Tuning a nanobody against a cupin protein, side chain by side chain

The starting design is a nanobody that lies along a helical stretch near the C-terminus of its target, a quercetin dioxygenase-like cupin family protein from Deinococcaceae. Every structure and outcome here comes from computation, with no experimental measurement behind it.

Target: MRVDRLFDSVHLEPGPGFRVRPFSGEHSTALHFHLEAGAVAAEHAHPHEQLTVILRGELEYVLEGETRVLRAGDAVFVPGNARHGGRALSEVEALEFFTPVREDLMQKLAVAEAVSSSAESSLH

Starting nanobody: QVQLQESGGGLVQPGGSLRLSCAASGDTSGINYFGWYRQAPGHQRELVAVKFNDGWEAYTESVKGRFTISRDNARKMVYLQMNSLKPEDTAVYYCNANRYTGSPSYRDKYEYWGQGTQVTVSS

The two are predicted to dock like this:
Amino acid sequence: MRVDRLFDSVHLEPGPGFRVRPFSGEHSTALHFHLEAGAVAAEHAHPHEQLTVILRGELEYVLEGETRVLRAGDAVFVPGNARHGGRALSEVEALEFFTPVREDLMQKLAVAEAVSSSAESSLH
Amino acid sequence: QVQLQESGGGLVQPGGSLRLSCAASGDTSGINYFGWYRQAPGHQRELVAVKFNDGWEAYTESVKGRFTISRDNARKMVYLQMNSLKPEDTAVYYCNANRYTGSPSYRDKYEYWGQGTQVTVSS
Repeated sequence: MRVDRLFDSVHLEPGPGFRVRPFSGEHSTALHFHLEAGAVAAEHAHPHEQLTVILRGELEYVLEGETRVLRAGDAVFVPGNARHGGRALSEVEALEFFTPVREDLMQKLAVAEAVSSSAESSLH
Repeated sequence: QVQLQESGGGLVQPGGSLRLSCAASGDTSGINYFGWYRQAPGHQRELVAVKFNDGWEAYTESVKGRFTISRDNARKMVYLQMNSLKPEDTAVYYCNANRYTGSPSYRDKYEYWGQGTQVTVSS
């Protein structure tokens, strides 16, 4: 059994007030996604298809130029290579799911965890 | 297939500088990041620095402010500028490259390593 404390462990910070932590199986990635109020998830694209489920807050979401406010319980499907991004109208928490694995995020997380372990080792 | 060849290692006094080079050849399309690792005798190989295609970079704590990773995509070169060298930096330094695989199960198939270059910091 492989278990991760997805919400409470080290997060990557792709931009100010924007934090993410990935957790992957063999074919998919689950992502904890957190935005402080007013923070921006910059528009980007990736070949992975994406499902986003809003857990809390209000997110002004852009998908292929269409803008809509998403709220708790809303889900959105992002096709592969579709441009998407968002701006937090309040503090936002969401889960995102990707197929195939977001190996780019997993590689960055491995680096972030490695540098944290090095610092701990040198403290004695 | 990707081949990596390091150069620029050598003997240097404490406080000195070295610049390591890594020449990449073969099919470098799809490489997500390059990195430098090091291994001292009796120790496990450890991360030193990485640089991702989007410009994101990271360093192990003991080298922050002293080492800088850089990349010249046109020449397929990766560099590690090492300043203020310390005896603790003595190791074999390896260039590393990683390709997107789409699955963690295939990661090792698309991970590439150079043969290493020795850096010795000694008075």

Residues are numbered sequentially along each chain, without an antibody numbering scheme. From the nanobody's CDR2, V50, F52 and W56 gather around the target's V111. F52 and W56 also lie against the target's K108, which forms a salt bridge with the nanobody's D54. The target's Q107 meets F52 and the CDR1 residue Y33. In CDR3, Y100 rests on the target's E103 and D104, while framework residues L47 and E61 reach the target's V115 and A119. Each trial mutates the working design, meaning the best nanobody so far, and is compared with it.

Trial 1 is A58→I + P104→V. In CDR2, A58 only grazes the target's V111, and in CDR3, P104 has little contact with the target's E26 and V101. Predicted affinity increases greatly, and this becomes the working design. The pose shifts, with I58 packing on the target's K108 and V111 and V104 making a backbone hydrogen bond to the target's E103. The nanobody's W56 leaves V111 and reaches the target's P14. Isoleucine offers more nonpolar surface than alanine, and replacing proline frees a backbone NH, so either mutation could contribute.

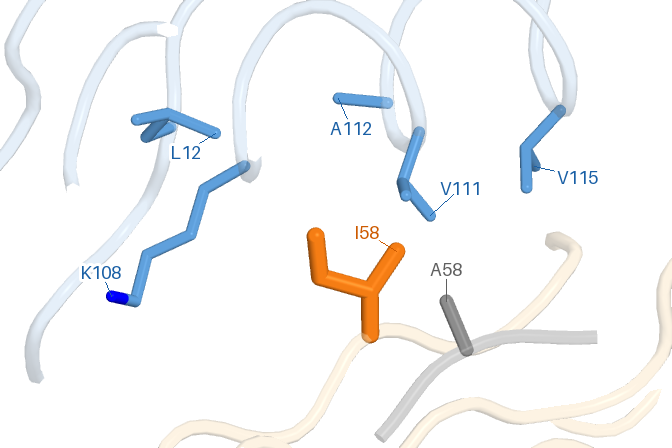
A58→I beside target residues K108, V111 and A112, with the old side chain in gray, the new one in orange and the target's residues in blue. The close-ups each come from a single predicted structure, whose polar contacts are dashed; the text goes by what most predictions agree on, which may be fewer bonds.

Trial 2 tries F52→M + D54→S, replacing the ring that lies across the target's Q107, K108 and V111 and the carboxylate paired with K108. The variant ranks far worse and has no reliable pose. Losing the flat ring, the charge or both could be responsible.

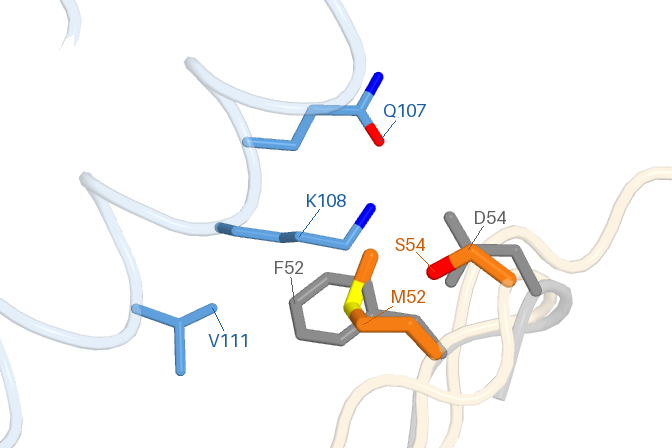
F52→M + D54→S, laid onto the earlier design's pose, near target residues Q107, K108 and V111.

In trial 3, Y33→F + F52→Y removes a hydroxyl from one ring and adds one to another. Y33 now sits on the target's V111, and F52 spans Q107, K108 and V111. Predicted affinity decreases sharply, and the nanobody cannot be placed with confidence. Even these conservative swaps are poorly tolerated together, though the trial cannot say which matters.

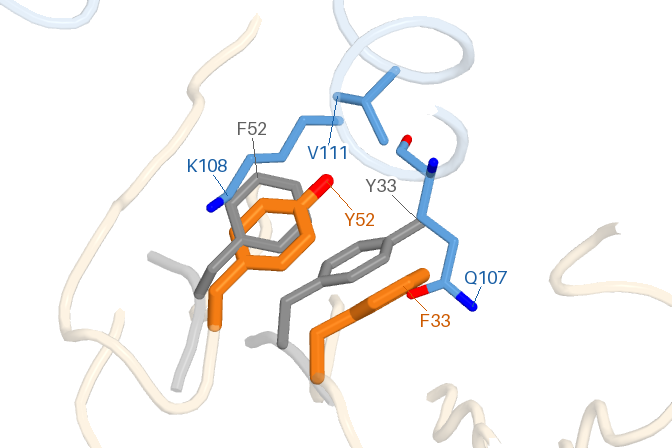
Y33→F + F52→Y with target residues Q107, K108 and V111.

Trial 4 combines V50→H + Y100→L. V50 touches the target's V111, and Y100, in the current pose, leans on the target's Q107. This pair ranks much worse, again without a dependable pose. A larger, polar histidine may suit the nonpolar V111 badly, but the loss of the tyrosine ring could also count.

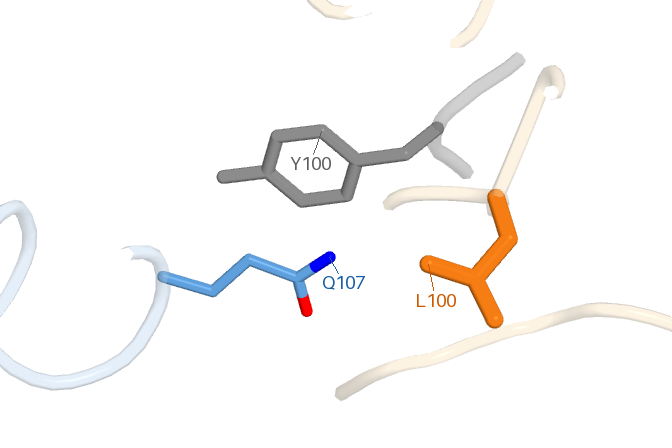
Y100→L, laid onto the earlier design's pose, beside the target's Q107.

Trial 5, Y100→R + S103→A, changes the tyrosine on the target's Q107 and a CDR3 serine that brushes the target's E103. Predicted affinity decreases. R100 hardly reaches Q107, and A103 has no lasting contact. As the pose shifts, the nanobody's N32 gains a hydrogen bond to Q107, but F52 loses Q107, I58 loses the target's K108, and Y106 loses the target's M106. A flexible arginine may be a poor substitute for a flat ring here, although the serine mutation clouds that reading.

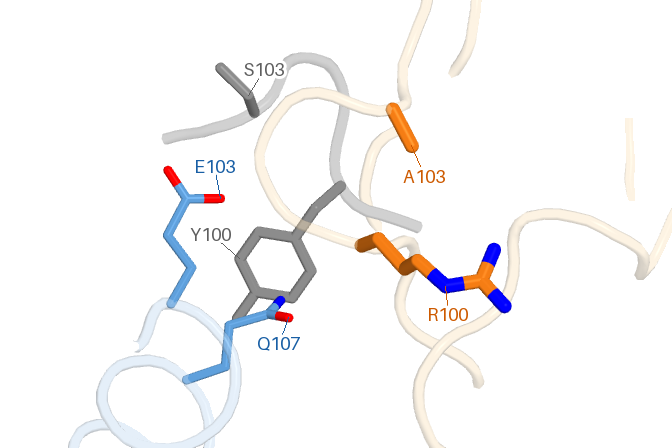
Y100→R + S103→A with target residues E103 and Q107.

Trial 6 makes Y100→A alone, removing the ring that rests on the target's Q107. It ranks worse. Alanine scarcely touches Q107, and the pose moves. The nanobody's N32 and T101 pick up contacts with Q107, while F52 loses it and Y106 again leaves the target's M106. The similar rearrangement with arginine and alanine suggests that tyrosine helps hold the surrounding interface in place.

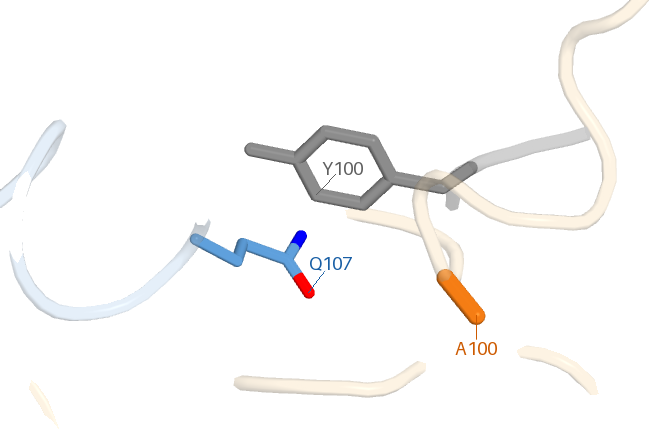
Y100→A next to the target's Q107.

Trial 7 is D54→G, which deletes the side chain paired with the target's K108. The result is a large decrease in predicted affinity, with no trustworthy pose. This single mutation shows that position 54 matters, most likely through the salt bridge, though glycine may also loosen the loop.

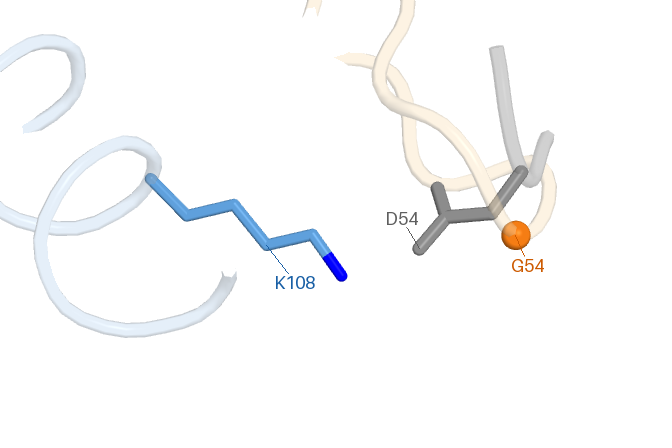
D54→G beside the target's K108.

Trial 8 uses Y33→W + D54→E, enlarging the ring on the target's V111 and lengthening the acid that meets the target's K108. The variant ranks far worse, and its placement is uncertain. Keeping the negative charge is not enough in this combination. Glutamate may hold it in the wrong place, or tryptophan may be too bulky.

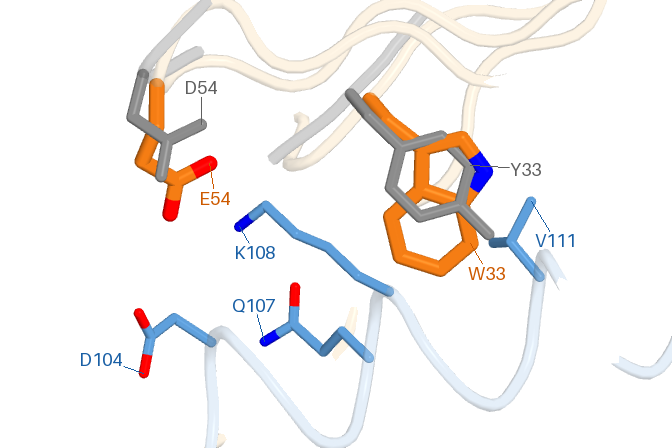
Y33→W + D54→E among target residues D104, Q107, K108 and V111.

Trial 9 pairs D54→N + S103→V, altering the partner of the target's K108 and the serine at the edge of the target's E103. Predicted affinity decreases steeply, and no convincing pose emerges. Asparagine has nearly the shape of aspartate without its charge, so the result fits a need for the salt bridge, although valine may share the blame.

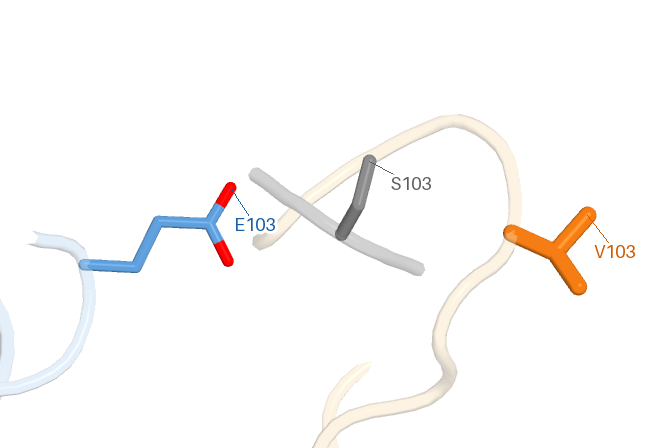
S103→V, laid onto the earlier design's pose, near the target's E103.

In trial 10, W56→Y replaces a tryptophan that touches the target's L12, P14, L105 and K108. The variant ranks better and becomes the working design. Y56 keeps L12 and K108, packs on the target's E13 and makes a hydrogen bond to its backbone, while the nanobody's I58 loses contact with K108. Tyrosine probably suits this spot because it retains an aromatic face and can also offer a hydroxyl to the target's loop.

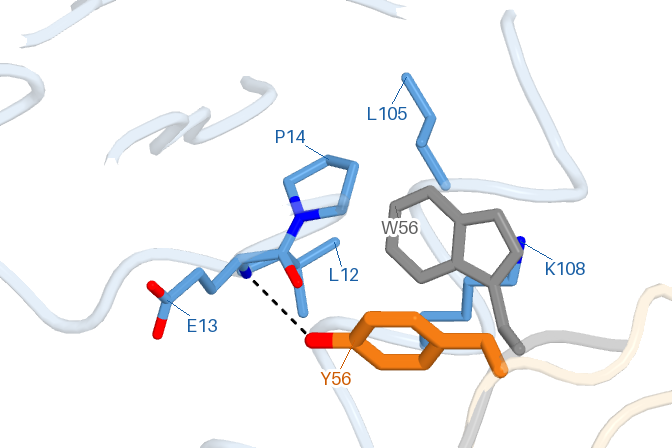
W56→Y with target residues L12, E13, P14, L105 and K108.

Trial 11 makes Y106→S + R107→G in the nanobody's CDR3. Neither residue holds a steady contact with the target in the current working design. Predicted affinity increases, and both mutations are carried forward. The new serine and glycine make no consistent contact either, so the contacts do not explain the gain. An effect on the loop's shape or charge is possible.

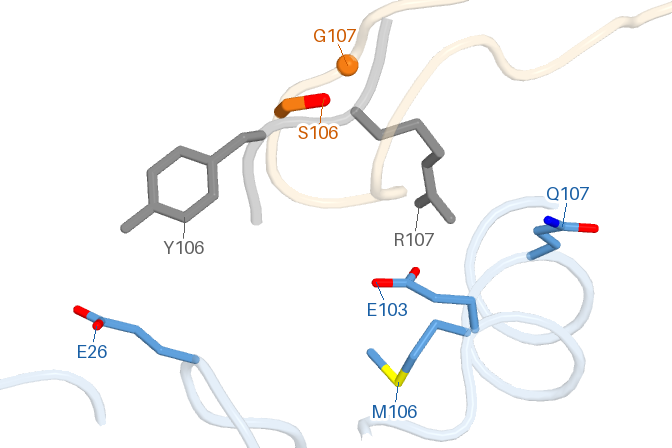
The nanobody's Y106→S + R107→G, shown with target residues E26, E103, M106 and Q107.

Trial 12 is Y56→Q + S103→N. Y56 lies against the target's L12, E13 and K108 and bonds to the E13 backbone, while S103 barely meets the target's E103. The pair ranks far worse. Q56 makes a hydrogen bond to K108 but gives up the target's loop, N103 finds no stable partner, and F52 slips off the target's Q107 as the pose shifts. A polar contact seems not to replace the ring, though the two mutations cannot be separated.

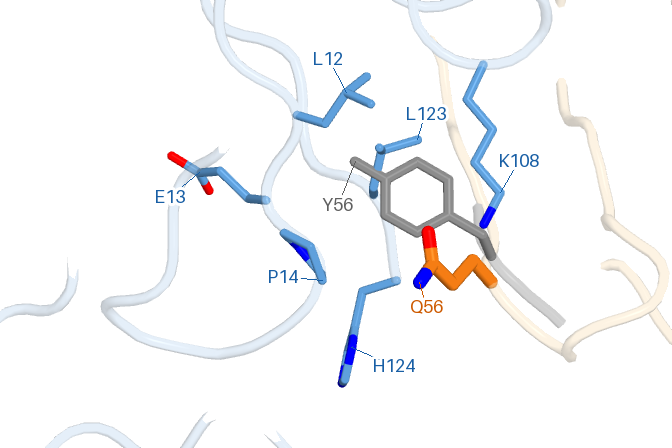
Y56→Q with target residues L12, E13, P14 and K108.

Trial 13 tests F52→Y by itself, adding a hydroxyl to the ring over the target's Q107, K108 and V111. Predicted affinity decreases greatly. Y52 retains only K108. The nanobody's N32 also loses its packing on Q107 and V50 loses V111, although Y56 gains the target's P14. The site probably has no room or partner for the hydroxyl, which could also account for trial 3.

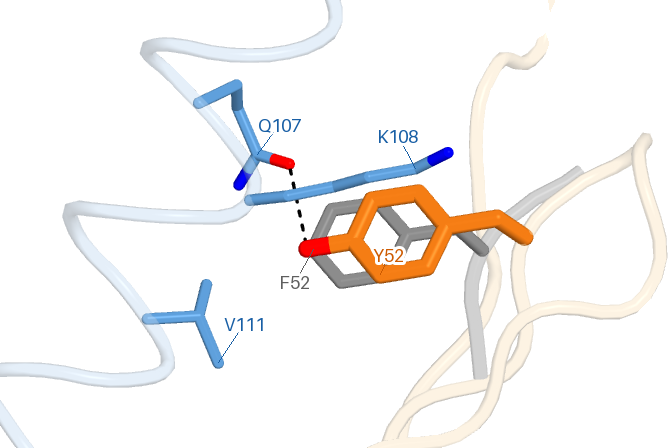
F52→Y against target residues Q107, K108 and V111.

Trial 14 brings Y56→D + I58→M. The tyrosine links the target's L12 and E13 with K108, and the isoleucine now covers the target's V111 and A112. This design ranks much worse. D56 forms a salt bridge with K108 but abandons the loop, while M58 touches K108, V111 and A112. In the shifted pose, the nanobody's Y33 and R99 gain the target's Q107 and L47 gains V111, but F52 and Y100 lose Q107 and V104 loses its bond to the target's E103. The extra salt bridge apparently cannot repay those losses, whichever mutation causes them.

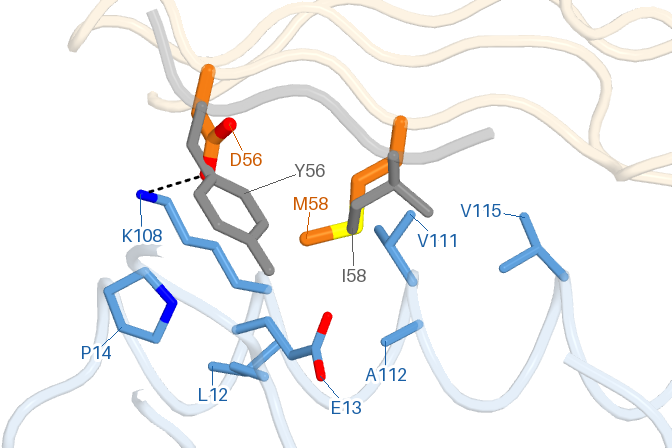
Y56→D + I58→M with target residues L12, E13, K108, V111 and A112.

Trial 15, I58→Y, puts a ring where isoleucine packs on the target's V111 and A112. Predicted affinity decreases. Y58 keeps V111 but trades A112 for the target's V115. The longer, flatter side chain likely fits this small nonpolar patch less snugly.

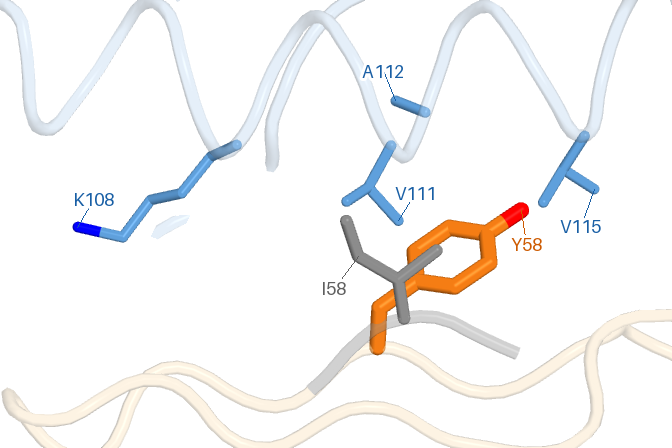
I58→Y near target residues V111, A112 and V115.

Trial 16, I58→A, restores the starting residue at that same contact with the target's V111 and A112. It ranks far worse and yields no secure pose. Alanine is probably too small to cover the patch. This supports a role for isoleucine in the gain of trial 1, while leaving the share of V104 unknown.

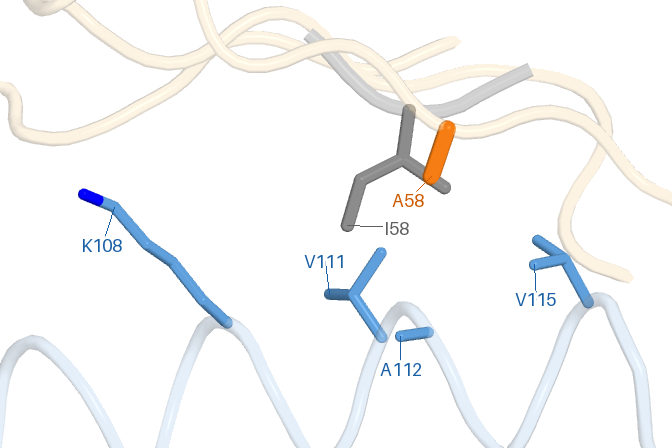
I58→A near target residues K108, V111 and A112.

Trial 17 is N32→S in CDR1, where asparagine packs on the target's Q107 and makes a hydrogen bond to it. Predicted affinity is essentially unchanged, and the working design keeps N32. Serine only skims Q107, which suggests that this hydrogen bond adds little overall.

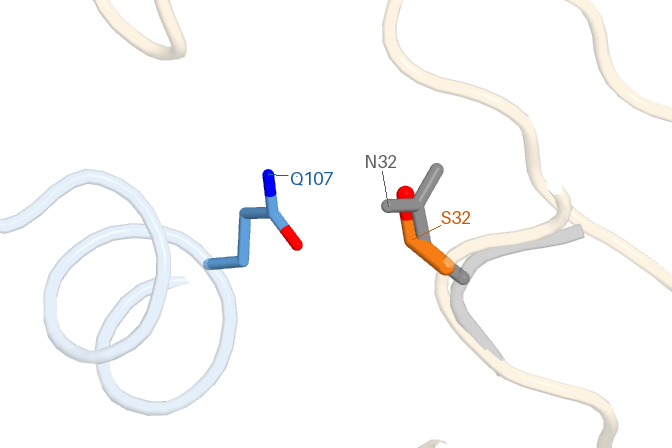
N32→S beside the target's Q107.

The best design overall is the one from trial 11, carrying W56→Y + A58→I + P104→V + Y106→S + R107→G. It ranks far better than the start, and its predicted interface is confident.

Final nanobody: QVQLQESGGGLVQPGGSLRLSCAASGDTSGINYFGWYRQAPGHQRELVAVKFNDGYEIYTESVKGRFTISRDNARKMVYLQMNSLKPEDTAVYYCNANRYTGSVSSGDKYEYWGQGTQVTVSS

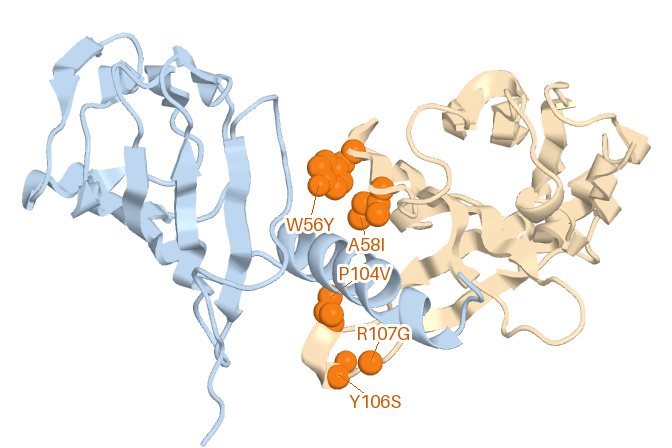
The whole final complex, with the target in pale blue, the nanobody in pale orange and the side chains that differ from the start as orange spheres.

Against this target, the predictions favor a CDR2 fitted closely to the helical surface around Q107, K108 and V111. That means phenylalanine at nanobody position 52, aspartate at 54 to pair with the target's K108, and a branched, nonpolar isoleucine at 58 over the target's V111 and A112. Tyrosine is preferred at 56, where it bridges K108 and the target's loop at L12 and E13, and at 100, against Q107. The nanobody's Y33, L47 and V50 add packing on the target's V111 and V115, and V104 supplies a backbone bond to the target's E103, though none of these is tested alone. Position 32 tolerates serine, and the small residues at nanobody positions 106 and 107 are favored as a pair, for reasons the contacts leave open.

The predictions argue against adding a hydroxyl at 52, removing the aspartate at 54, putting alanine or tyrosine at 58, and losing the ring at 100. Variants that trade the ring at 56 for a polar or charged contact with the target's K108 also rank far worse, so a new hydrogen bond or salt bridge should be weighed against the packing it displaces.